# Editing a minibinder against a bacterial GYD domain-containing protein

The surface that the binder covered was a mostly helical stretch of a bacterial GYD domain-containing protein. It offered several leucines, a tryptophan and a pair of cysteines, interspersed with charged and polar side chains.

Target sequence: MRYLLESPHTKEECLRELDEILEEGADVLNKFNWACASGEHTGYAIVDARDESEVLTMVPAFIRNKAKIIKLAQFTPEQIRSFH

The starting design, a 69-residue minibinder: NPEAGMSPEQRRLYRKYQRDHRLLQRFMISVLEMLEKEGYSPEEVADMRRKFERKLDELQAKIEAVAAS

Structure prediction before any mutation:
Amino acid sequence: MRYLLESPHTKEECLRELDEILEEGADVLNKFNWACASGEHTGYAIVDARDESEVLTMVPAFIRNKAKIIKLAQFTPEQIRSFH
Amino acid sequence: NPEAGMSPEQRRLYRKYQRDHRLLQRFMISVLEMLEKEGYSPEEVADMRRKFERKLDELQAKIEAVAAS
Repeated sequence: MRYLLESPHTKEECLRELDEILEEGADVLNKFNWACASGEHTGYAIVDARDESEVLTMVPAFIRNKAKIIKLAQFTPEQIRSFH
Repeated sequence: NPEAGMSPEQRRLYRKYQRDHRLLQRFMISVLEMLEKEGYSPEEVADMRRKFERKLDELQAKIEAVAAS
């Protein structure tokens, strides 16, 4: 299943979160996109996982309680055409 | 051609580490620019740069280890 992981944080938490995600490795780090330049202090990742618990392991423990996980659907062009 | 003598598994790892190294370099540049724009201190930016550079060095060592095996 595909999930959108949102990891909101304060400006003060940002450096610690970046540091801990960097320590997890390039595979985890490369999945995160950061919205801070748009004024929103949130990291975003699109993740394929078995369940939400697996997705949460990507977030450092100290900030997991703020994480939001949204189950995503993907539509093929064929499926989209069938809606009309 | 460092890949010429590699097994398929060694070649896969070599290419993975090179990709990770390139991606980490791009990510470092973006993160450090963001921190500067958001007003983090020069010391905080320099500390984060050193952490990224340490990770890049670790990947480079892995690339060299696979190429030497």

All structures here were computed, and each reported effect came from a model's assessment of the predicted interface, with nothing measured. At the outset, the model could not place the binder on the target with confidence. Each step edited the running best, initially the starting design, and was compared with it.

## Step 1: M34Q

M34Q weakened predicted affinity for the target. It replaced a hydrophobic methionine in the binder's first helix with a polar amide. Neither version had a reliable placement, so no contact could explain the decline, and Met34 stayed.

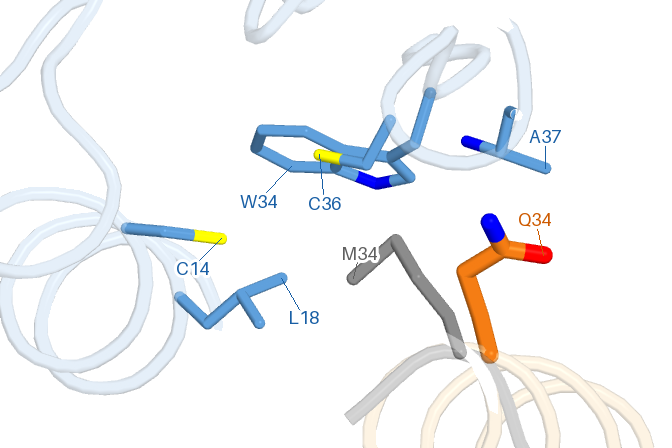
M34Q near target Cys14, Leu18, Trp34, Cys36 and Ala37, with the old side chain gray, the new one orange and target residues blue. Here and below, any dashes link polar atoms that lie close in one sampled model; only those that persist from model to model count as bonds in the text.

## Step 2: S7T

The S7T variant's predicted engagement with the target remained about steady. Threonine added a methyl group in a binder loop while preserving the hydroxyl. The placement stayed uncertain, and the edit was not kept.

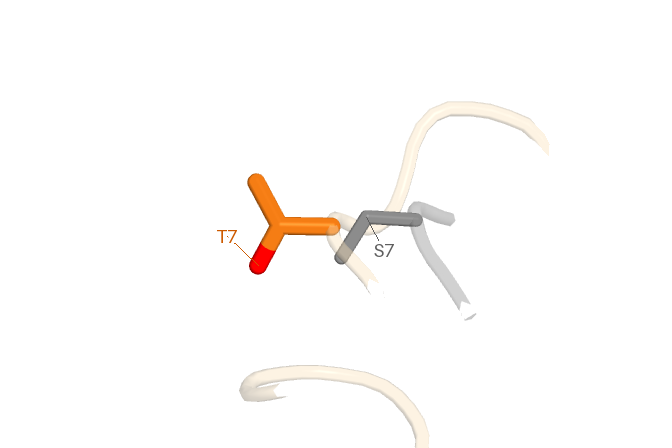
S7T, with no target residue close enough to be drawn.

## Step 3: L24F and K51L

The variant with L24F and K51L was dropped, as it was predicted to bind worse. It put an aromatic ring in the first helix and removed a positive charge from the second. The added hydrophobicity brought no dependable pose, and the two effects could not be separated.

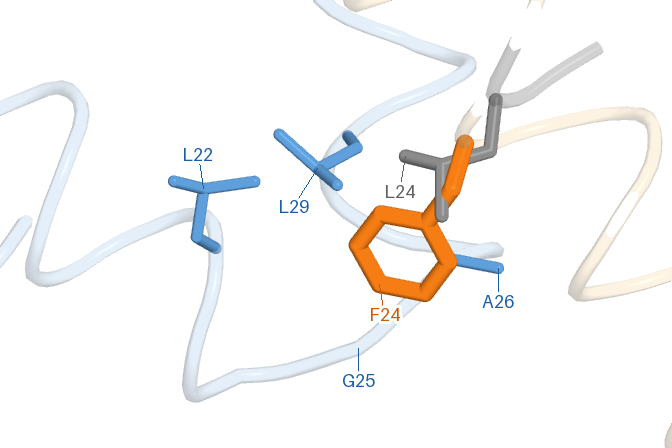
L24F near target Leu22, Gly25, Ala26 and Leu29.

## Step 4: R19K, E44D and K55M

With R19K, E44D and K55M, the binder was expected to bind more weakly than the running best. The first two edits preserved charge, while the third removed a charge from the second helix. With the docking still unresolved, no contact accounted for the loss.

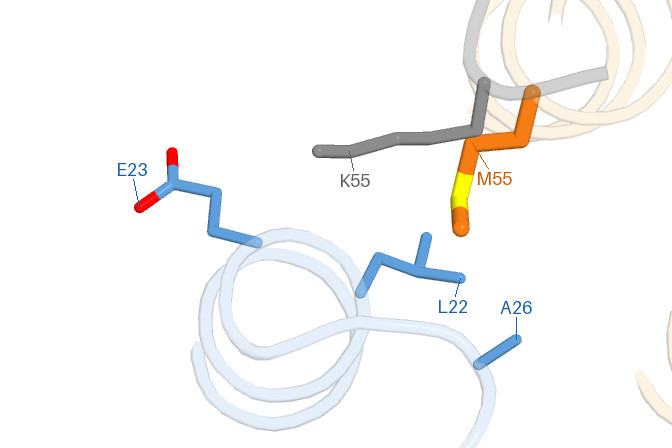
K55M near target Leu22, Glu23 and Ala26.

## Step 5: M48Y and K55L

M48Y and K55L together impaired predicted binding. Both lay in the second helix, where a flexible methionine became a bulky aromatic residue and a lysine became hydrophobic. No trustworthy interface emerged to show why, and both were discarded.

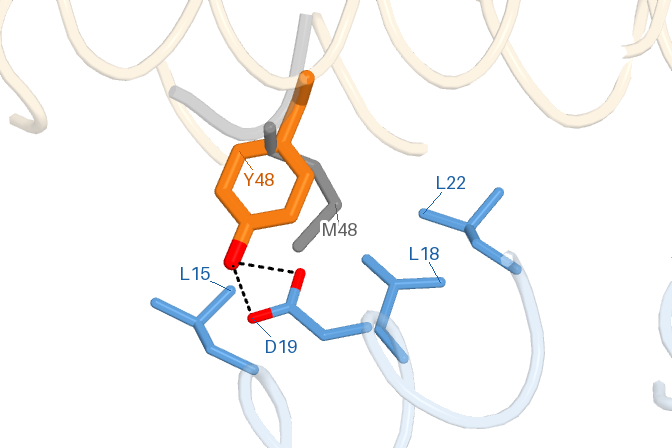
M48Y near target Leu15, Leu18, Asp19 and Leu22.

## Step 6: L35Y

Under L35Y, predicted binding was worse. The pose remained uncertain, but this lone edit suggested that leucine suited that spot in the first helix better than a larger ring with a polar tip.

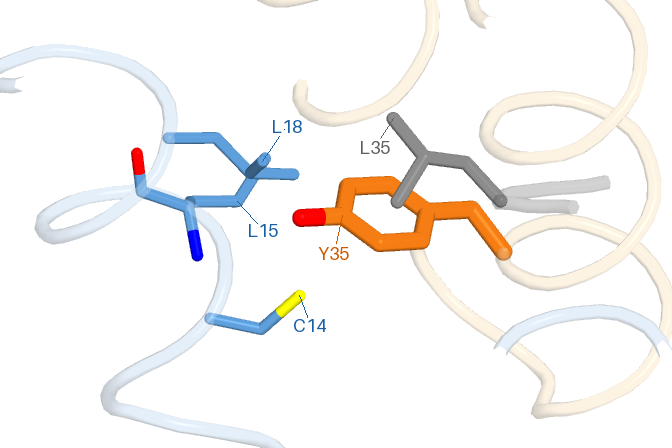
L35Y near target Cys14, Leu15 and Leu18.

## Step 7: K51R, F52Y and K55T

K51R, F52Y and K55T lowered predicted affinity. In the second helix, they exchanged one basic group for another, added a hydroxyl to a ring and replaced a long lysine with a short, β-branched residue. There were no reliable contacts to interpret, and none was retained.

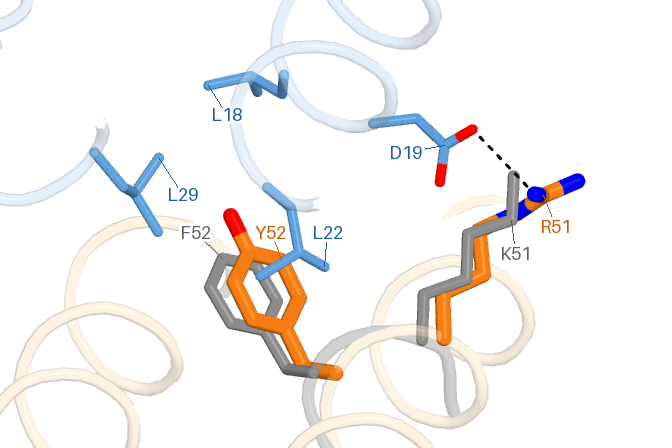
K51R and F52Y near target Leu18, Asp19, Leu22 and Leu29.

## Step 8: Y40L, M48L and K51R

With Y40L, M48L and K51R, modelled engagement faded. The binder lost an aromatic ring in the loop between its helices, alongside two conservative changes in the second helix. An unsettled pose left the cause open, and the starting design remained the running best.

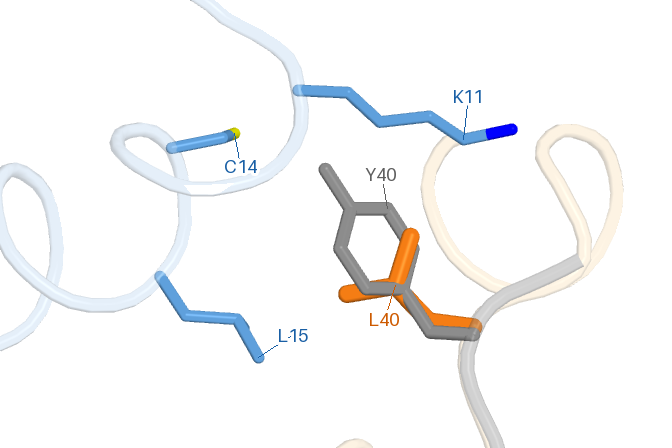
Y40L near target Lys11, Cys14 and Leu15.

## Step 9: F27K

The F27K variant was predicted to bind better and became the running best. With phenylalanine at this first-helix position, the binder had lacked a clear placement. With lysine it had one: Lys27 lay against target Asn30 and hydrogen-bonded to Asn33 and the backbone of Phe32.

A lysine's ammonium group can donate hydrogen bonds, which a phenyl ring cannot. That probably suited this polar edge of the site and helped define the binder's orientation.

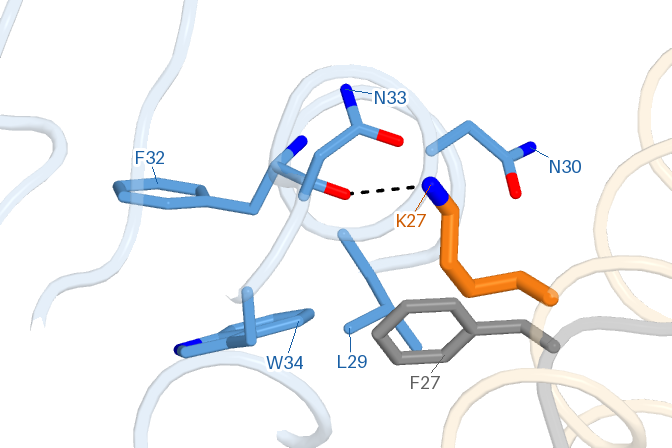
F27K near target Leu29, Asn30, Phe32, Asn33 and Trp34.

## Step 10: L35A

The L35A variant was expected to bind far more weakly than the running best. Binder Leu35 had nestled against target Leu15 and Leu18, and with alanine the model could no longer settle on a pose. Since tyrosine had also fared worse, this position appeared to need a hydrophobic side chain of about leucine's size and shape. Leu35 stayed.

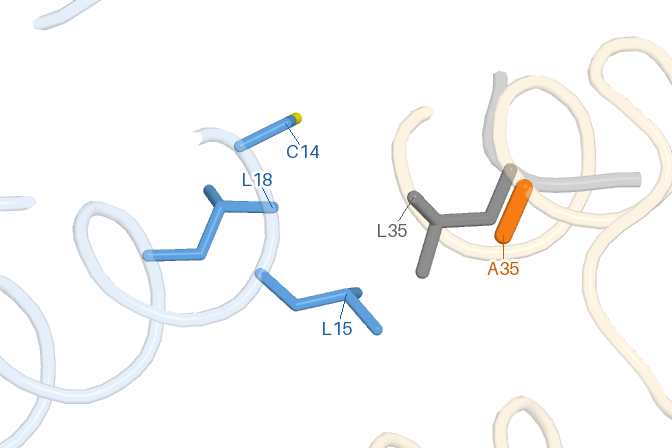
L35A near target Cys14, Leu15 and Leu18.

## Step 11: V31I and E38A

V31I and E38A, both in the first helix, improved predicted binding and were carried forward. Binder Val31 had touched target Leu18 and Trp34; the larger isoleucine also reached Leu29, plausibly filling that hydrophobic patch better. Ala38 preserved glutamate's contact with target Cys36 and its backbone hydrogen bond to Lys11, so neither required the acidic group.

Elsewhere, binder Arg19 gained a salt bridge with target Asp27, and binder Met34 met target Ala37. Binder Leu24 traded target Leu29 and Asn30 for Leu22, while binder Lys27 lost its bond to Asn33. Neither edit could be credited alone.

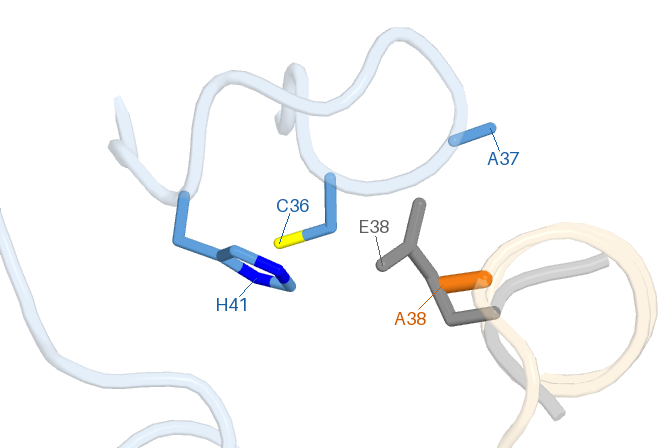
E38A near target Cys36, Ala37 and His41.

## Step 12: A38N and M48V

Under A38N and M48V, predicted binding was much worse, and both were rejected. Binder Asn38 kept alanine's contacts and added target His41. However, binder Met48 had reached target Leu15 and Leu18, whereas the shorter valine only grazed Leu15.

Binder Ile31 also lost target Leu29, and the salt bridge from binder Arg19 disappeared. Thinner hydrophobic packing was a plausible cause, though asparagine may have contributed.

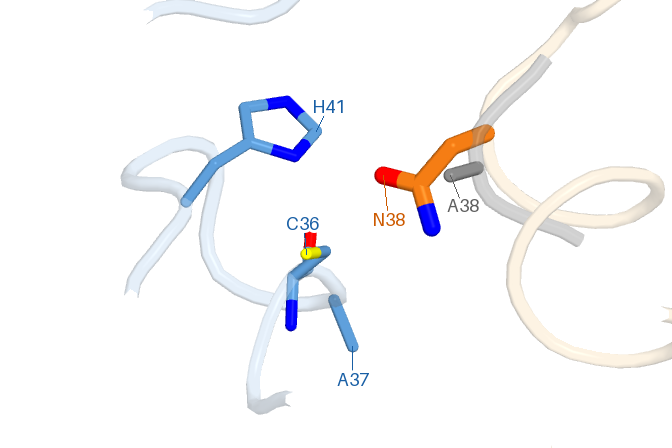
A38N near target Cys36, Ala37 and His41.

## Step 13: R19Q and M34F

R19Q and M34F sharply weakened predicted affinity and were not kept. At binder position 19, neutral glutamine gave up the salt bridge with target Asp27 and found no stable partner. Binder Met34 had contacted target Trp34, Cys36 and Ala37, but phenylalanine retained only Cys36.

Given the earlier decline with glutamine at position 34, methionine may have offered a useful combination of hydrophobicity and flexibility, although either edit could have driven this loss.

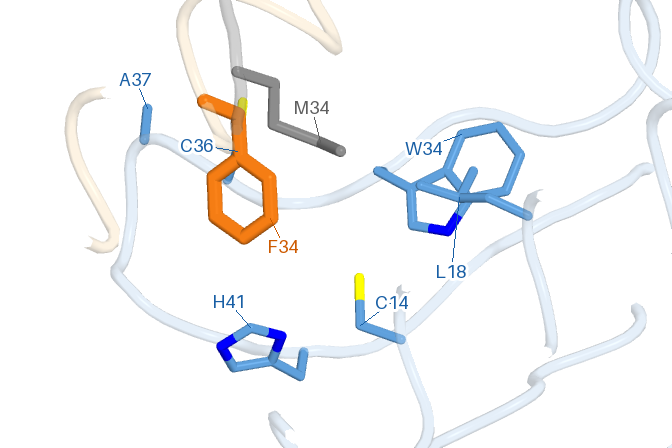
M34F near target Cys14, Leu18, Trp34, Cys36, Ala37 and His41.

## Step 14: L35F and A38E

With L35F and A38E, modelled engagement fell steeply, and the pair was set aside. Binder Phe35 added target Cys14 to leucine's contacts, and the restored Glu38 added target Ala37. Farther along the helix, though, binder Lys16 and Arg19 lost their salt bridges with target Asp27, and binder Asp20 left Ala26.

The larger side chains may have shifted the helix, gaining contacts locally at the expense of the overall fit.

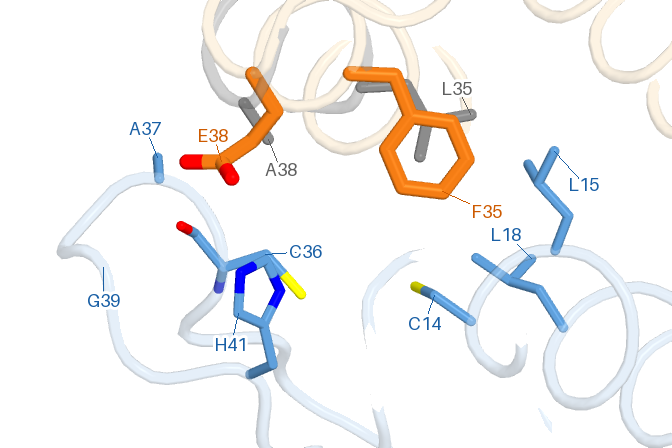
L35F and A38E near target Cys14, Leu15, Leu18, Cys36, Ala37 and His41.

## Step 15: A38M and F52Y

The variant with A38M and F52Y was dropped, with far worse predicted binding. Binder Met38 reached target Cys14 but lost the backbone hydrogen bond to Lys11. Tyr52 kept phenylalanine's contacts with target Leu22 and Leu29, while bringing a hydroxyl to that nonpolar neighborhood.

The salt bridges to target Asp27 and the contact between binder Asp20 and target Ala26 vanished again, as new backbone bonds formed with Asn30. Crowding at position 38 or a poorly accommodated hydroxyl could have been responsible.

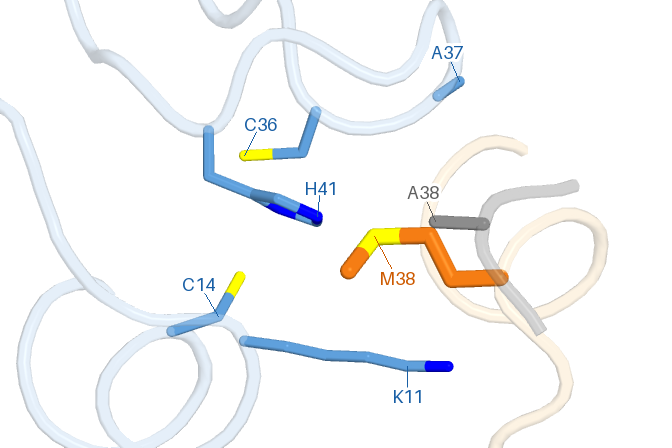
A38M near target Lys11, Cys14, Cys36, Ala37 and His41.

## Step 16: A4E, L13R and L23I

With A4E, L13R and L23I, the binder was expected to bind more tightly, and it became the running best. In the first helix, Leu23 had touched target Asn30, and isoleucine, which branches closer to the backbone, added Ala26.

Binder positions 4, in a loop, and 13, in the first helix, had no lasting target contact before or after becoming charged. Ile23 offered the most direct explanation, but indirect help from the other edits could not be excluded.

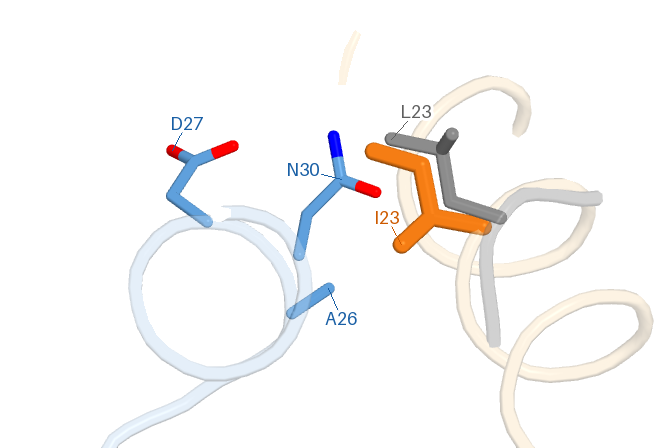
L23I near target Ala26, Asp27 and Asn30.

## Step 17: H21Y and K37E

H21Y and K37E, both in the first helix, hardly moved predicted binding and were not adopted. Neither histidine nor tyrosine at position 21 held a target contact. Binder Lys37 had rested against target Ala37, which glutamate only brushed. Tolerance of a charge reversal suggested that this contact was peripheral.

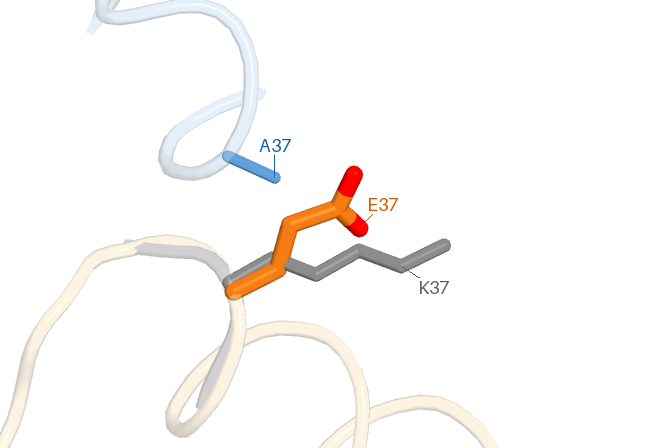
K37E near target Ala37.

## Step 18: K16R and E44D

Under K16R and E44D, predicted binding was essentially unaffected, so the running best stood. Arginine lost the salt bridge that binder Lys16 had made with target Asp27. Binder Asp44 preserved glutamate's contact with target Leu15, and binder Tyr40 gained one with His41. Either the bridge contributed little or other changes offset its loss.

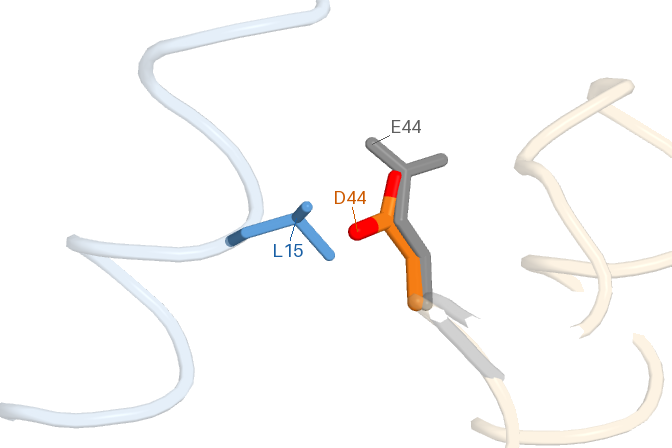
E44D near target Leu15.

## What the target wanted from a binder

The best design overall came from step 16. It carried A4E, L13R, L23I, F27K, V31I and E38A, and had a confidently modelled interface and far better predicted binding than the start.

Final sequence: NPEEGMSPEQRRRYRKYQRDHRILQRKMISILEMLEKAGYSPEEVADMRRKFERKLDELQAKIEAVAAS

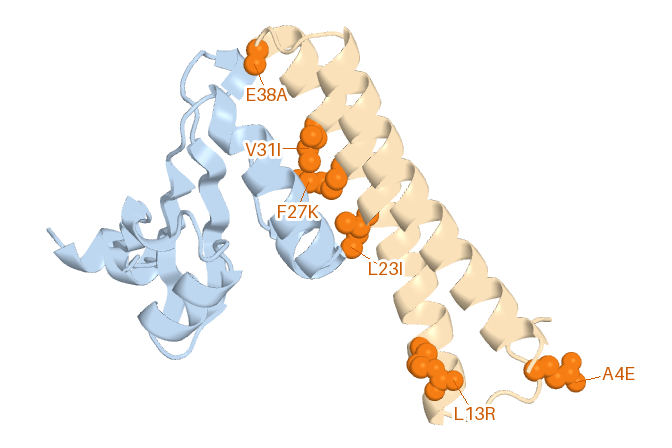
The final complex, with the target pale blue, the binder pale orange and side chains that differ from the start as orange spheres.

The predictions favored a closely fitted hydrophobic center. Binder Leu35 covered target Leu15 and Leu18, Met48 met Leu18, and Ile31 spanned Leu18, Leu29 and Trp34. Binder Met34 lay against target Trp34 and Cys36, Phe52 against Leu22 and Leu29, and Ile23 and Leu24 beside Ala26. Single edits supported leucine at 35 and methionine at 34; the other preferences rested on combined edits.

Around that center, the predictions favored polar partners, most clearly binder Lys27, bonded to the backbone of target Phe32. Binder Ala38, Gly39 and Tyr40 hydrogen-bonded with target Lys11, and Arg26 with Asn30. Binder Lys51 and Lys55 formed salt bridges with target Asp19 and Glu23, respectively, and every variant replacing either had fared worse, though always alongside other edits. The bridge from binder Lys16 to target Asp27 appeared more dispensable.

The predictions argued against phenylalanine at binder position 27, glutamine at 34, and alanine or an aromatic ring at 35. More tentatively, they disfavored a ring at 34, anything larger than alanine at 38, replacing Met48 and adding a hydroxyl to Phe52. Extra contacts from a bulkier residue were no assurance of better predicted binding when the rest of the interface shifted.